Client: Which surface of the enamine deaminase RidA, from a Nitrospinota bacterium, does this nanobody cover? I number each chain sequentially, without an antibody scheme.

Target: MLDSHSDIVRRVGPLRPLSDPPPLAGGFAFNESILGGIGVPKEQIVPETVKPVAAYSTGFKVSGGSLIMLAGMVSADTEGNTVGEGDIGAQTQKVFDNIRETLEAAGAGLKDIIRLTVYLTDRADFPGHMKVRSGLLTEPYPASTLLIISGLARPEWLVEIDTVAFIED

Starting nanobody: QVQLVESGGGLVQPGGSLRLSCVASGFTFSKYGMNWFRQAPGKEREFVAGVFPTLGITYYADSVKGRFTVSRDDAKNTVYLQMNSLKPEDTGVYYCKRAGGGPPYSLWGQGTQVTVSS

The two are predicted to dock like this:
Amino acid sequence: MLDSHSDIVRRVGPLRPLSDPPPLAGGFAFNESILGGIGVPKEQIVPETVKPVAAYSTGFKVSGGSLIMLAGMVSADTEGNTVGEGDIGAQTQKVFDNIRETLEAAGAGLKDIIRLTVYLTDRADFPGHMKVRSGLLTEPYPASTLLIISGLARPEWLVEIDTVAFIED
Amino acid sequence: QVQLVESGGGLVQPGGSLRLSCVASGFTFSKYGMNWFRQAPGKEREFVAGVFPTLGITYYADSVKGRFTVSRDDAKNTVYLQMNSLKPEDTGVYYCKRAGGGPPYSLWGQGTQVTVSS
């Protein structure tokens, strides 16, 4: 385990030549999170020269945990029926319900999402999608890509979301 | 024939009010959300307001919150936009749009001109 976290943190060697890091403050016992000095498992990337234009993060650097990669989720119930046909609000909610349930089966929740890729079939549905989404996600927001595409596998599907989450070991 | 027809546009002084109507035909109106968009000369079409079907929850662009109210009457297949405290920057062609893409194509009305004299 090498301590990789923001480069701000410096290490100070013991009495021998300055080629070793110092021990972490409290590095003995309990970790940090107990313990410090280790790379932060999930680091939001916040460059000075690249600024988000909406409610999303520019990126995350993750280590020391598990990635959870989901299939693209659509507004389908357990019988394969579309929920909220013709209704971008209902479909967005159902997609996030499906994402949440799938993440919970893997021991995670919506707060653990680090990346979303959103496929909408109509640009005019973007505001309705965002109305619902803004009520479901909190800071720090996932990294996000949103695309307007010509269609999804079924014509009644208005939105599909591909999700990556991360949980610490 | 599936269509949306807007009406109620016109010339109005700053601070005035207008009510736009959009009548839908040829589809099950109560199943779909309805949106209003507008386009000023030389600019791209921008979202103004929307109303979801069923529960009728509304949402608005920041530039019109508190001044505009969208509503729907499913019995008349009509969505309305009440525009109060109009400003010159509200000038443009206002379009009704059926939300939810729908197979196979999105559906737009032809637009109604709103001019706020300055």

Consultant: It covers an acidic loop at target E85 to D87, the helix beginning at I88, and a stretch from D122 to V132. All structures and binding effects here are a model's plausible estimates, not measurements.

Client: The first round is F52->N/A99->E/G101->R. Binder F52 rests on target G89, G128, K131 and V132, A99 grazes G86 and D125, and G101's backbone hydrogen-bonds to D125.

Consultant: Predicted affinity falls sharply, and no reliable pose emerges. Losing the aromatic cover over the helices could explain it, as could placing glutamate near D125.

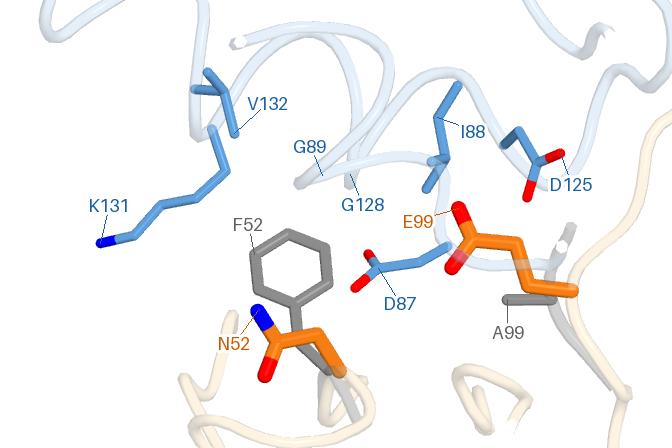
F52->N and A99->E overlaid on the earlier pose near target G89, D125 and V132, with old side chains gray, new ones orange and target residues blue. Here and below, any dashes link polar atoms that lie close in one sampled model; some don't hold up in repeat predictions, and the text doesn't count them.

Client: What about P53->G/A99->G/G102->V? Binder P53 lies against target D87, A99 has only those light contacts, and G102 has no steady partner.

Consultant: Predicted affinity rises, making this the baseline. The backbones of binder G53 and T54 hydrogen-bond to target D87, G33 pairs its backbone with G86, and V102 meets T121, though G101 loses its bond to D125. Removing proline frees a backbone NH, which may help, but no substitution is isolated.

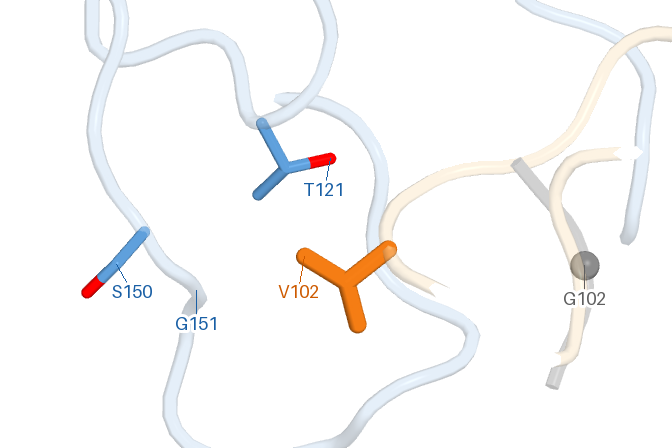
G102->V near target T121 and S150, with the old binder overlaid on the new pose.

Client: And K97->M/G100->R? Binder K97 forms a salt bridge with target D122 and touches A124, while G100 skims G86, D122, D125 and L158.

Consultant: Here predicted affinity falls. M97 keeps the A124 contact but loses the salt bridge. R100 bonds to target T121's backbone and leans on L158, while binder P104 reaches P155 and S106 bonds to D122. These additions apparently fail to repay the lost charge pair.

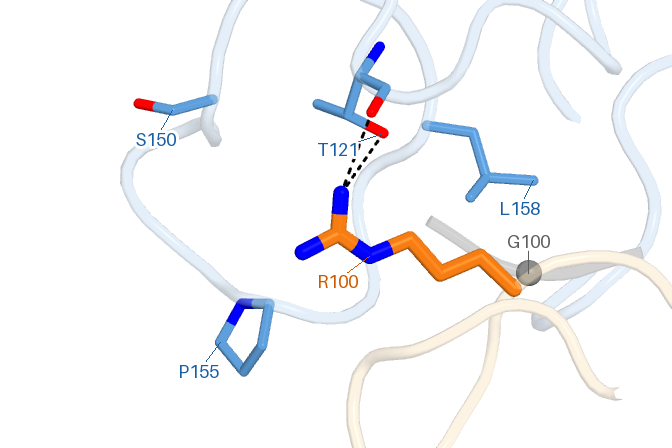
G100->R beside target T121, P155 and L158.

Client: How about K31->Y/G101->P/V102->E? Binder K31 makes a salt bridge with target E85, G101 brushes T121, D122 and L158, and V102 sits against T121.

Consultant: Predicted affinity falls steeply, with no trustworthy pose. The substitutions remove a positive charge and add a negative one against an acidic surface, and proline may also constrain CDR3.

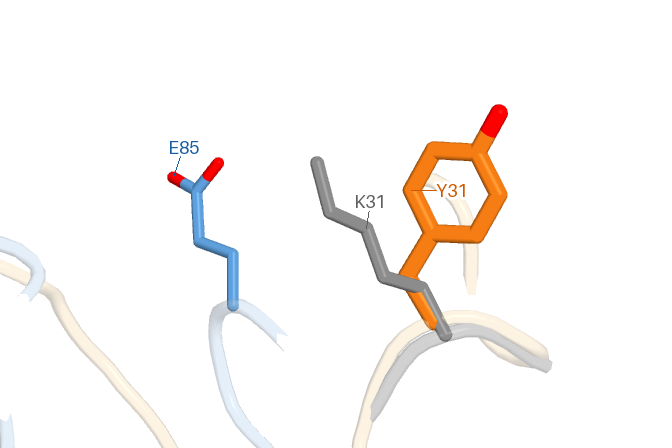
K31->Y near target E85, overlaid on the earlier pose.

Client: Take Y59->S/G101->S. Binder Y59 covers target P127, G128 and K131, and G101 again makes only glancing contact.

Consultant: There is a large fall in predicted affinity, and the pose is uncertain. Serine probably cannot replace tyrosine's broad contact with the helix, though losing the glycine may matter too.

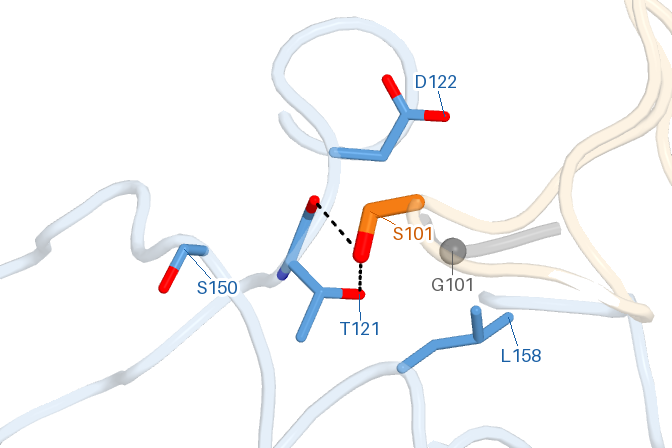
G101->S beside target T121, D122 and L158.

Client: What does L55->D do? Binder L55, in CDR2, has no lasting target contact.

Consultant: Predicted affinity rises, and D55 joins the baseline. It has no steady partner either, so the contacts do not explain the gain.

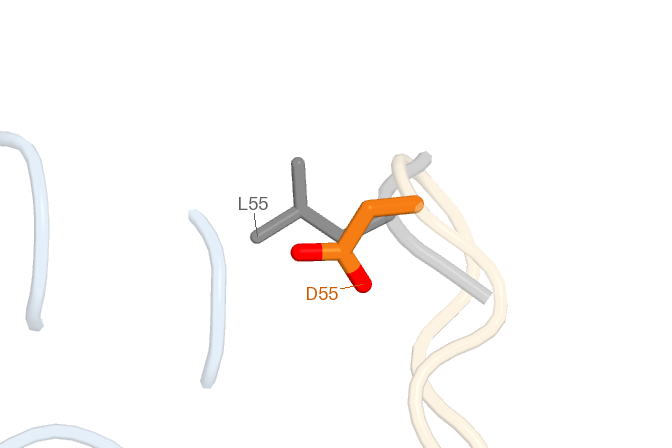
L55->D, with no target residue close enough to draw.

Client: Consider K31->N/V102->G/Y105->L. Binder K31 pairs with target E85, V102 now just grazes T121 and S150, and Y105 has no consistent contact.

Consultant: Predicted affinity falls a long way, without a dependable pose. Neutral asparagine cannot keep the salt bridge, but either CDR3 substitution could also contribute.

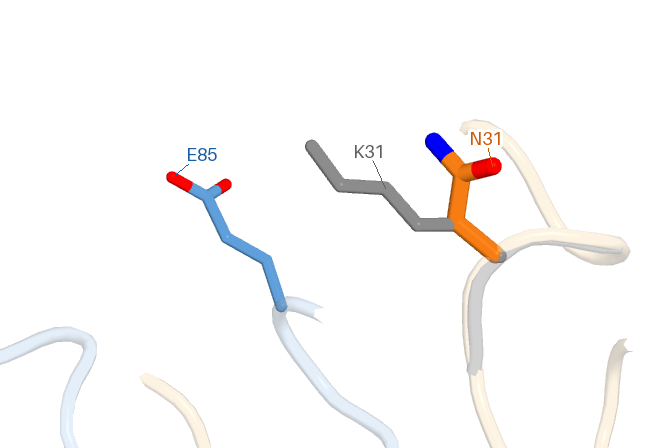
K31->N near target E85, overlaid on the earlier pose.

Client: And K31->R/G33->Y/G53->A? Binder K31 pairs with target E85, while the backbones of G33 and G53 bond to G86 and D87, respectively.

Consultant: The fall in predicted affinity is large, and the pose unresolved. Arginine keeps the charge, so crowding where the glycines approach the target loop seems the likelier cause.

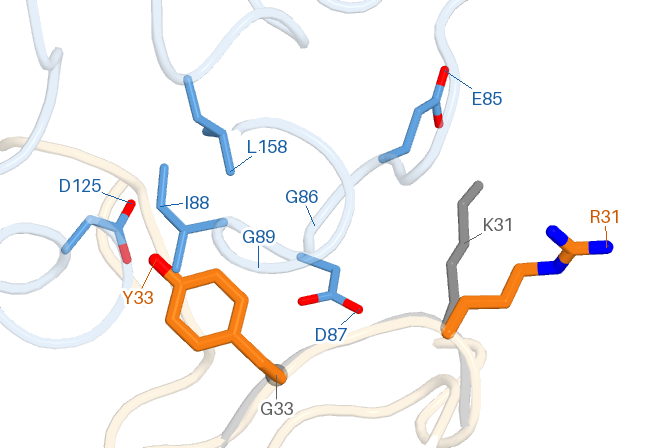
G33->Y and K31->R near target E85, G86 and D87, overlaid on the earlier pose.

Client: What of G100->L alone? Binder G100 lightly touches target G86, D122, D125 and L158.

Consultant: Predicted affinity falls heavily, leaving no convincing pose. CDR3 may need glycine's flexibility here, or leucine may suit the nearby aspartates poorly. Bulk alone is an incomplete explanation, since the R100 variant still docks.

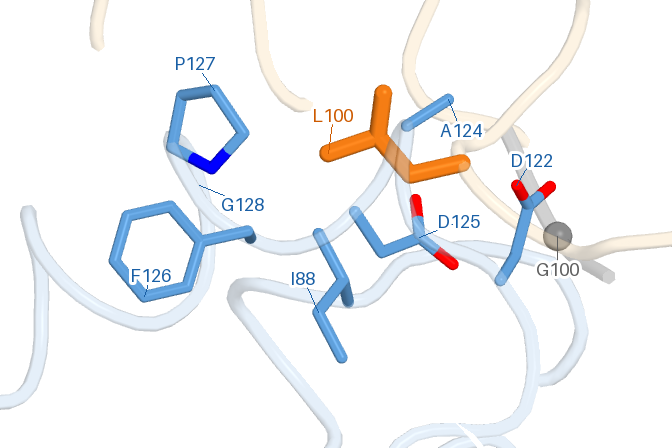
G100->L near target D122, A124 and D125, overlaid on the earlier pose.

Client: And G33->K alone, where the binder's backbone bonds to that of target G86?

Consultant: Predicted affinity falls sharply, and the model finds no secure pose. Despite the acidic neighbors, lysine is probably too long for this space.

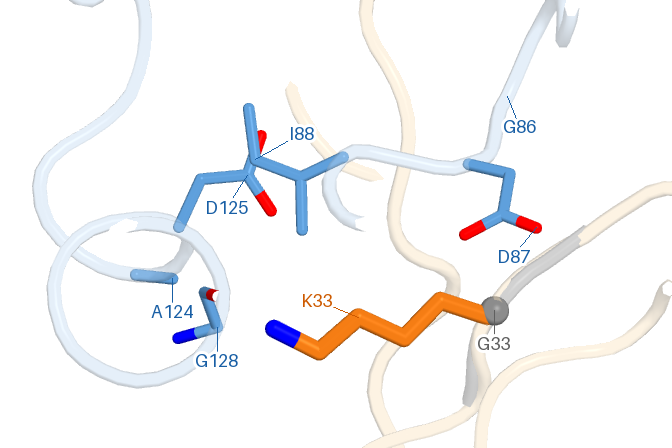
G33->K near target G86, D87 and D125, overlaid on the earlier pose.

Client: Now G99->P/V102->G. Binder G99 skims target G86 and D125, and V102 skims T121 and S150.

Consultant: Predicted affinity falls steeply. Yet P99 settles against target A124 and D125, binder N35 bonds to A124's backbone, and G100's backbone bonds to D122, while G102 still brushes T121. The contacts do not account for the loss, although proline might strain the loop.

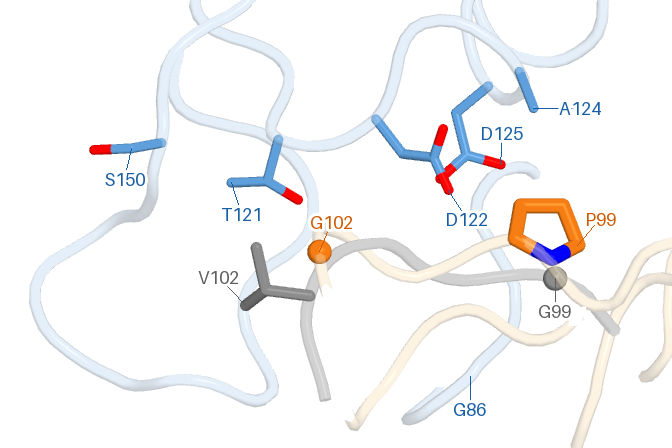
G99->P and V102->G beside target T121, A124 and D125.

Client: What happens with T58->E/G101->I? Binder T58 grazes target K131, and G101 grazes T121, D122, D125 and L158.

Consultant: Predicted affinity falls far, with no credible pose. Every replacement of G101 so far accompanies a large loss, suggesting a need for glycine, but each comes with other substitutions.

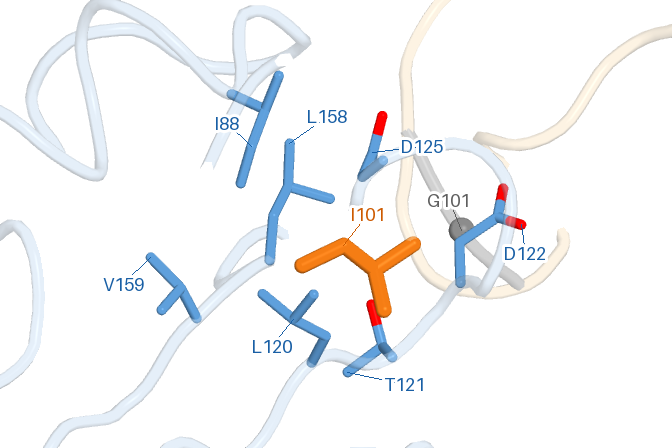
G101->I near target T121, D122 and L158, overlaid on the earlier pose.

Client: How does G33->N fare, at the binder's backbone link to target G86?

Consultant: Predicted affinity holds about level, so the baseline stays. N33 keeps that link, touches target D87, and hydrogen-bonds to D125 and I88's backbone. A compact polar group apparently fits, though its bonds may only offset the cost of shedding water.

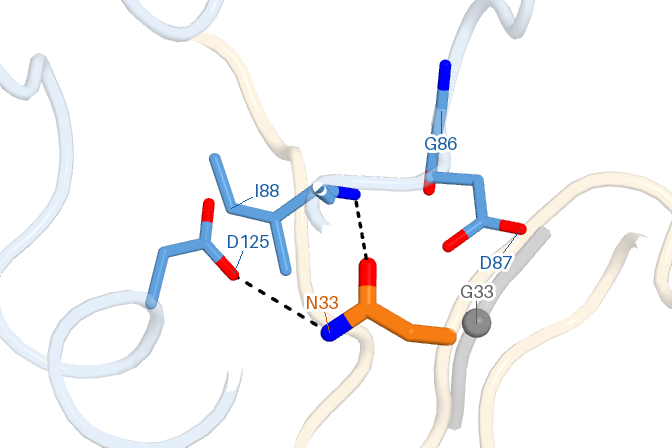
G33->N among target G86, D87, I88 and D125.

Client: And Y32->V/G33->T? Binder Y32 lies against target G86, and G33 supplies the same backbone link.

Consultant: Predicted affinity rises, and both substitutions enter the baseline. V32 still touches G86. T33 keeps the link, hydrogen-bonds to target D87 and I88's backbone, and nestles against I88, though binder K31 loses its salt bridge with E85. Threonine's hydroxyl and methyl plausibly suit this mixed spot, but V32 may share the credit.

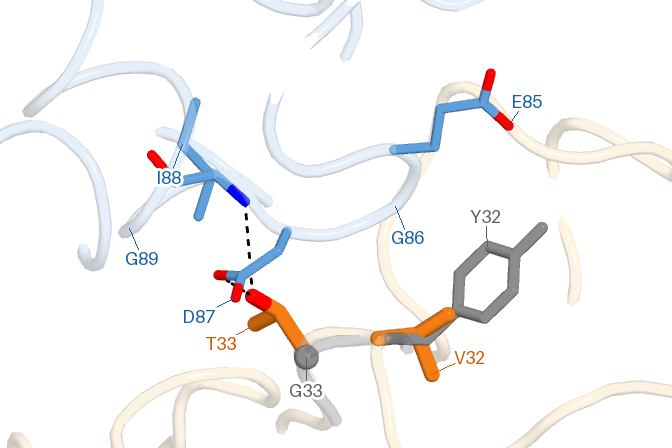
G33->T and Y32->V beside target G86, D87 and I88.

Client: What about T54->P? Binder T54 hydrogen-bonds to target D87 through both backbone and side chain.

Consultant: Predicted affinity falls drastically, and the pose becomes unreliable. Proline has neither a backbone NH nor a hydroxyl, so the hold on D87 is probably lost.

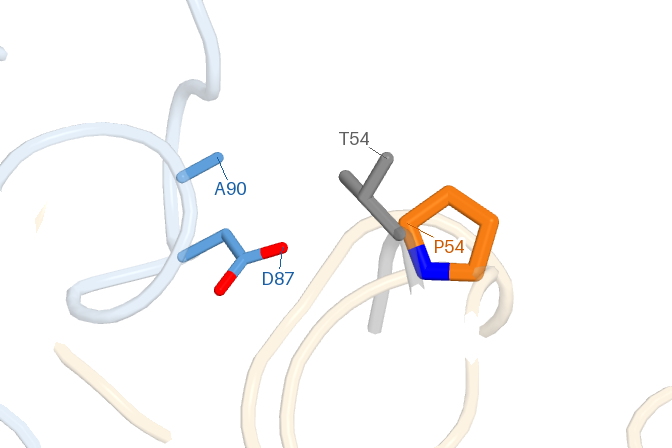
T54->P near target D87 and A90, overlaid on the earlier pose.

Client: Take T33->I/G53->D/T58->S. Binder T33 bonds to target G86, D87 and I88, G53's backbone bonds to D87, and T58 brushes K131.

Consultant: Predicted affinity falls sharply, with no clear pose. Isoleucine lacks threonine's hydroxyl, and D53 would bring a negative charge beside target D87. Either could be responsible.

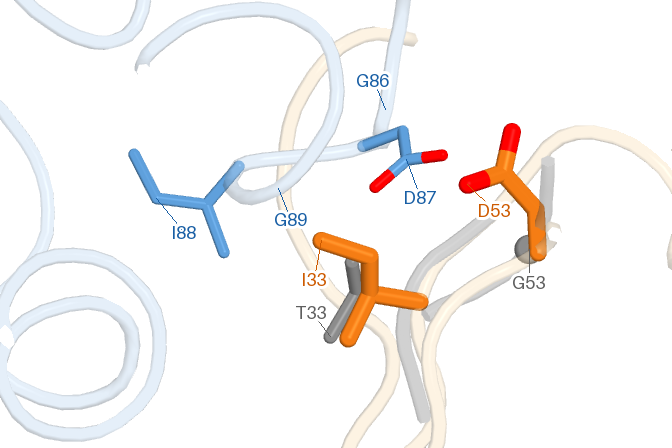
T33->I and G53->D near target G86, D87 and I88, overlaid on the earlier pose.

Client: And K31->E? Binder K31 now only skims target E85, G86 and D87.

Consultant: Predicted affinity falls greatly. E31 skims the same residues, binder N35 gains a bond to A124's backbone, and F52 loses contact with I88. Repulsion from the acidic loop is the likely cause, since charge acts even without close contact.

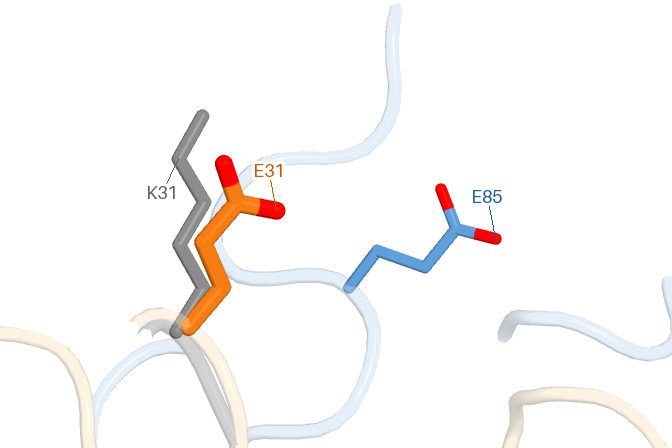
K31->E beside target E85.

Client: Which design comes out best?

Consultant: The one carrying Y32->V/G33->T/P53->G/L55->D/A99->G/G102->V. Its predicted affinity is far above the starting design's, and its interface is confidently modelled.

Its sequence: QVQLVESGGGLVQPGGSLRLSCVASGFTFSKVTMNWFRQAPGKEREFVAGVFGTDGITYYADSVKGRFTVSRDDAKNTVYLQMNSLKPEDTGVYYCKRGGGVPPYSLWGQGTQVTVSS

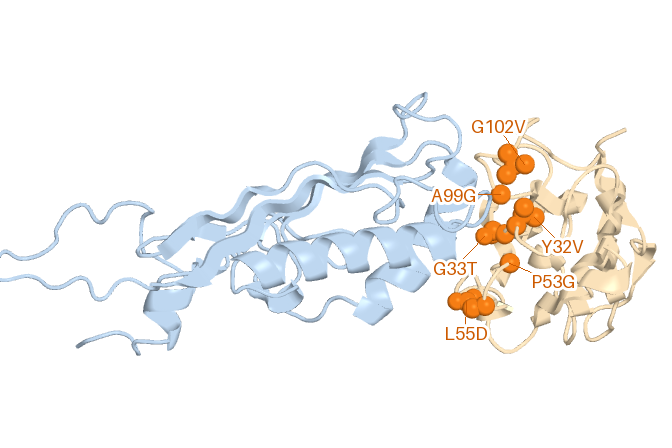
The final complex, with the target pale blue, the binder pale orange and side chains that differ from the start as orange spheres.

Client: So what does this target want from a binder?

Consultant: The predictions favor a close hydrogen-bonded fit to target G86, D87 and I88, with threonine at binder 33 and 54, glycine at 53, and V32 alongside. They keep aromatic rings over the helices: binder F52 on I88, G89, G128, K131 and V132, Y59 on P127, G128 and K131, F47 on P127, and F37 on A124. Binder K97 supplies a positive charge for target D122, and Y105 rests on P155. Some of these roles are inferred from contacts alone.

They also favor glycines at binder 99 to 101, with the clearest evidence at 100, and aspartate at 55 for reasons the contacts leave open. Avoid negative charge at 31, long side chains at 33, leucine at 100 and proline at 54, and do not assume that extra contacts mean higher predicted affinity.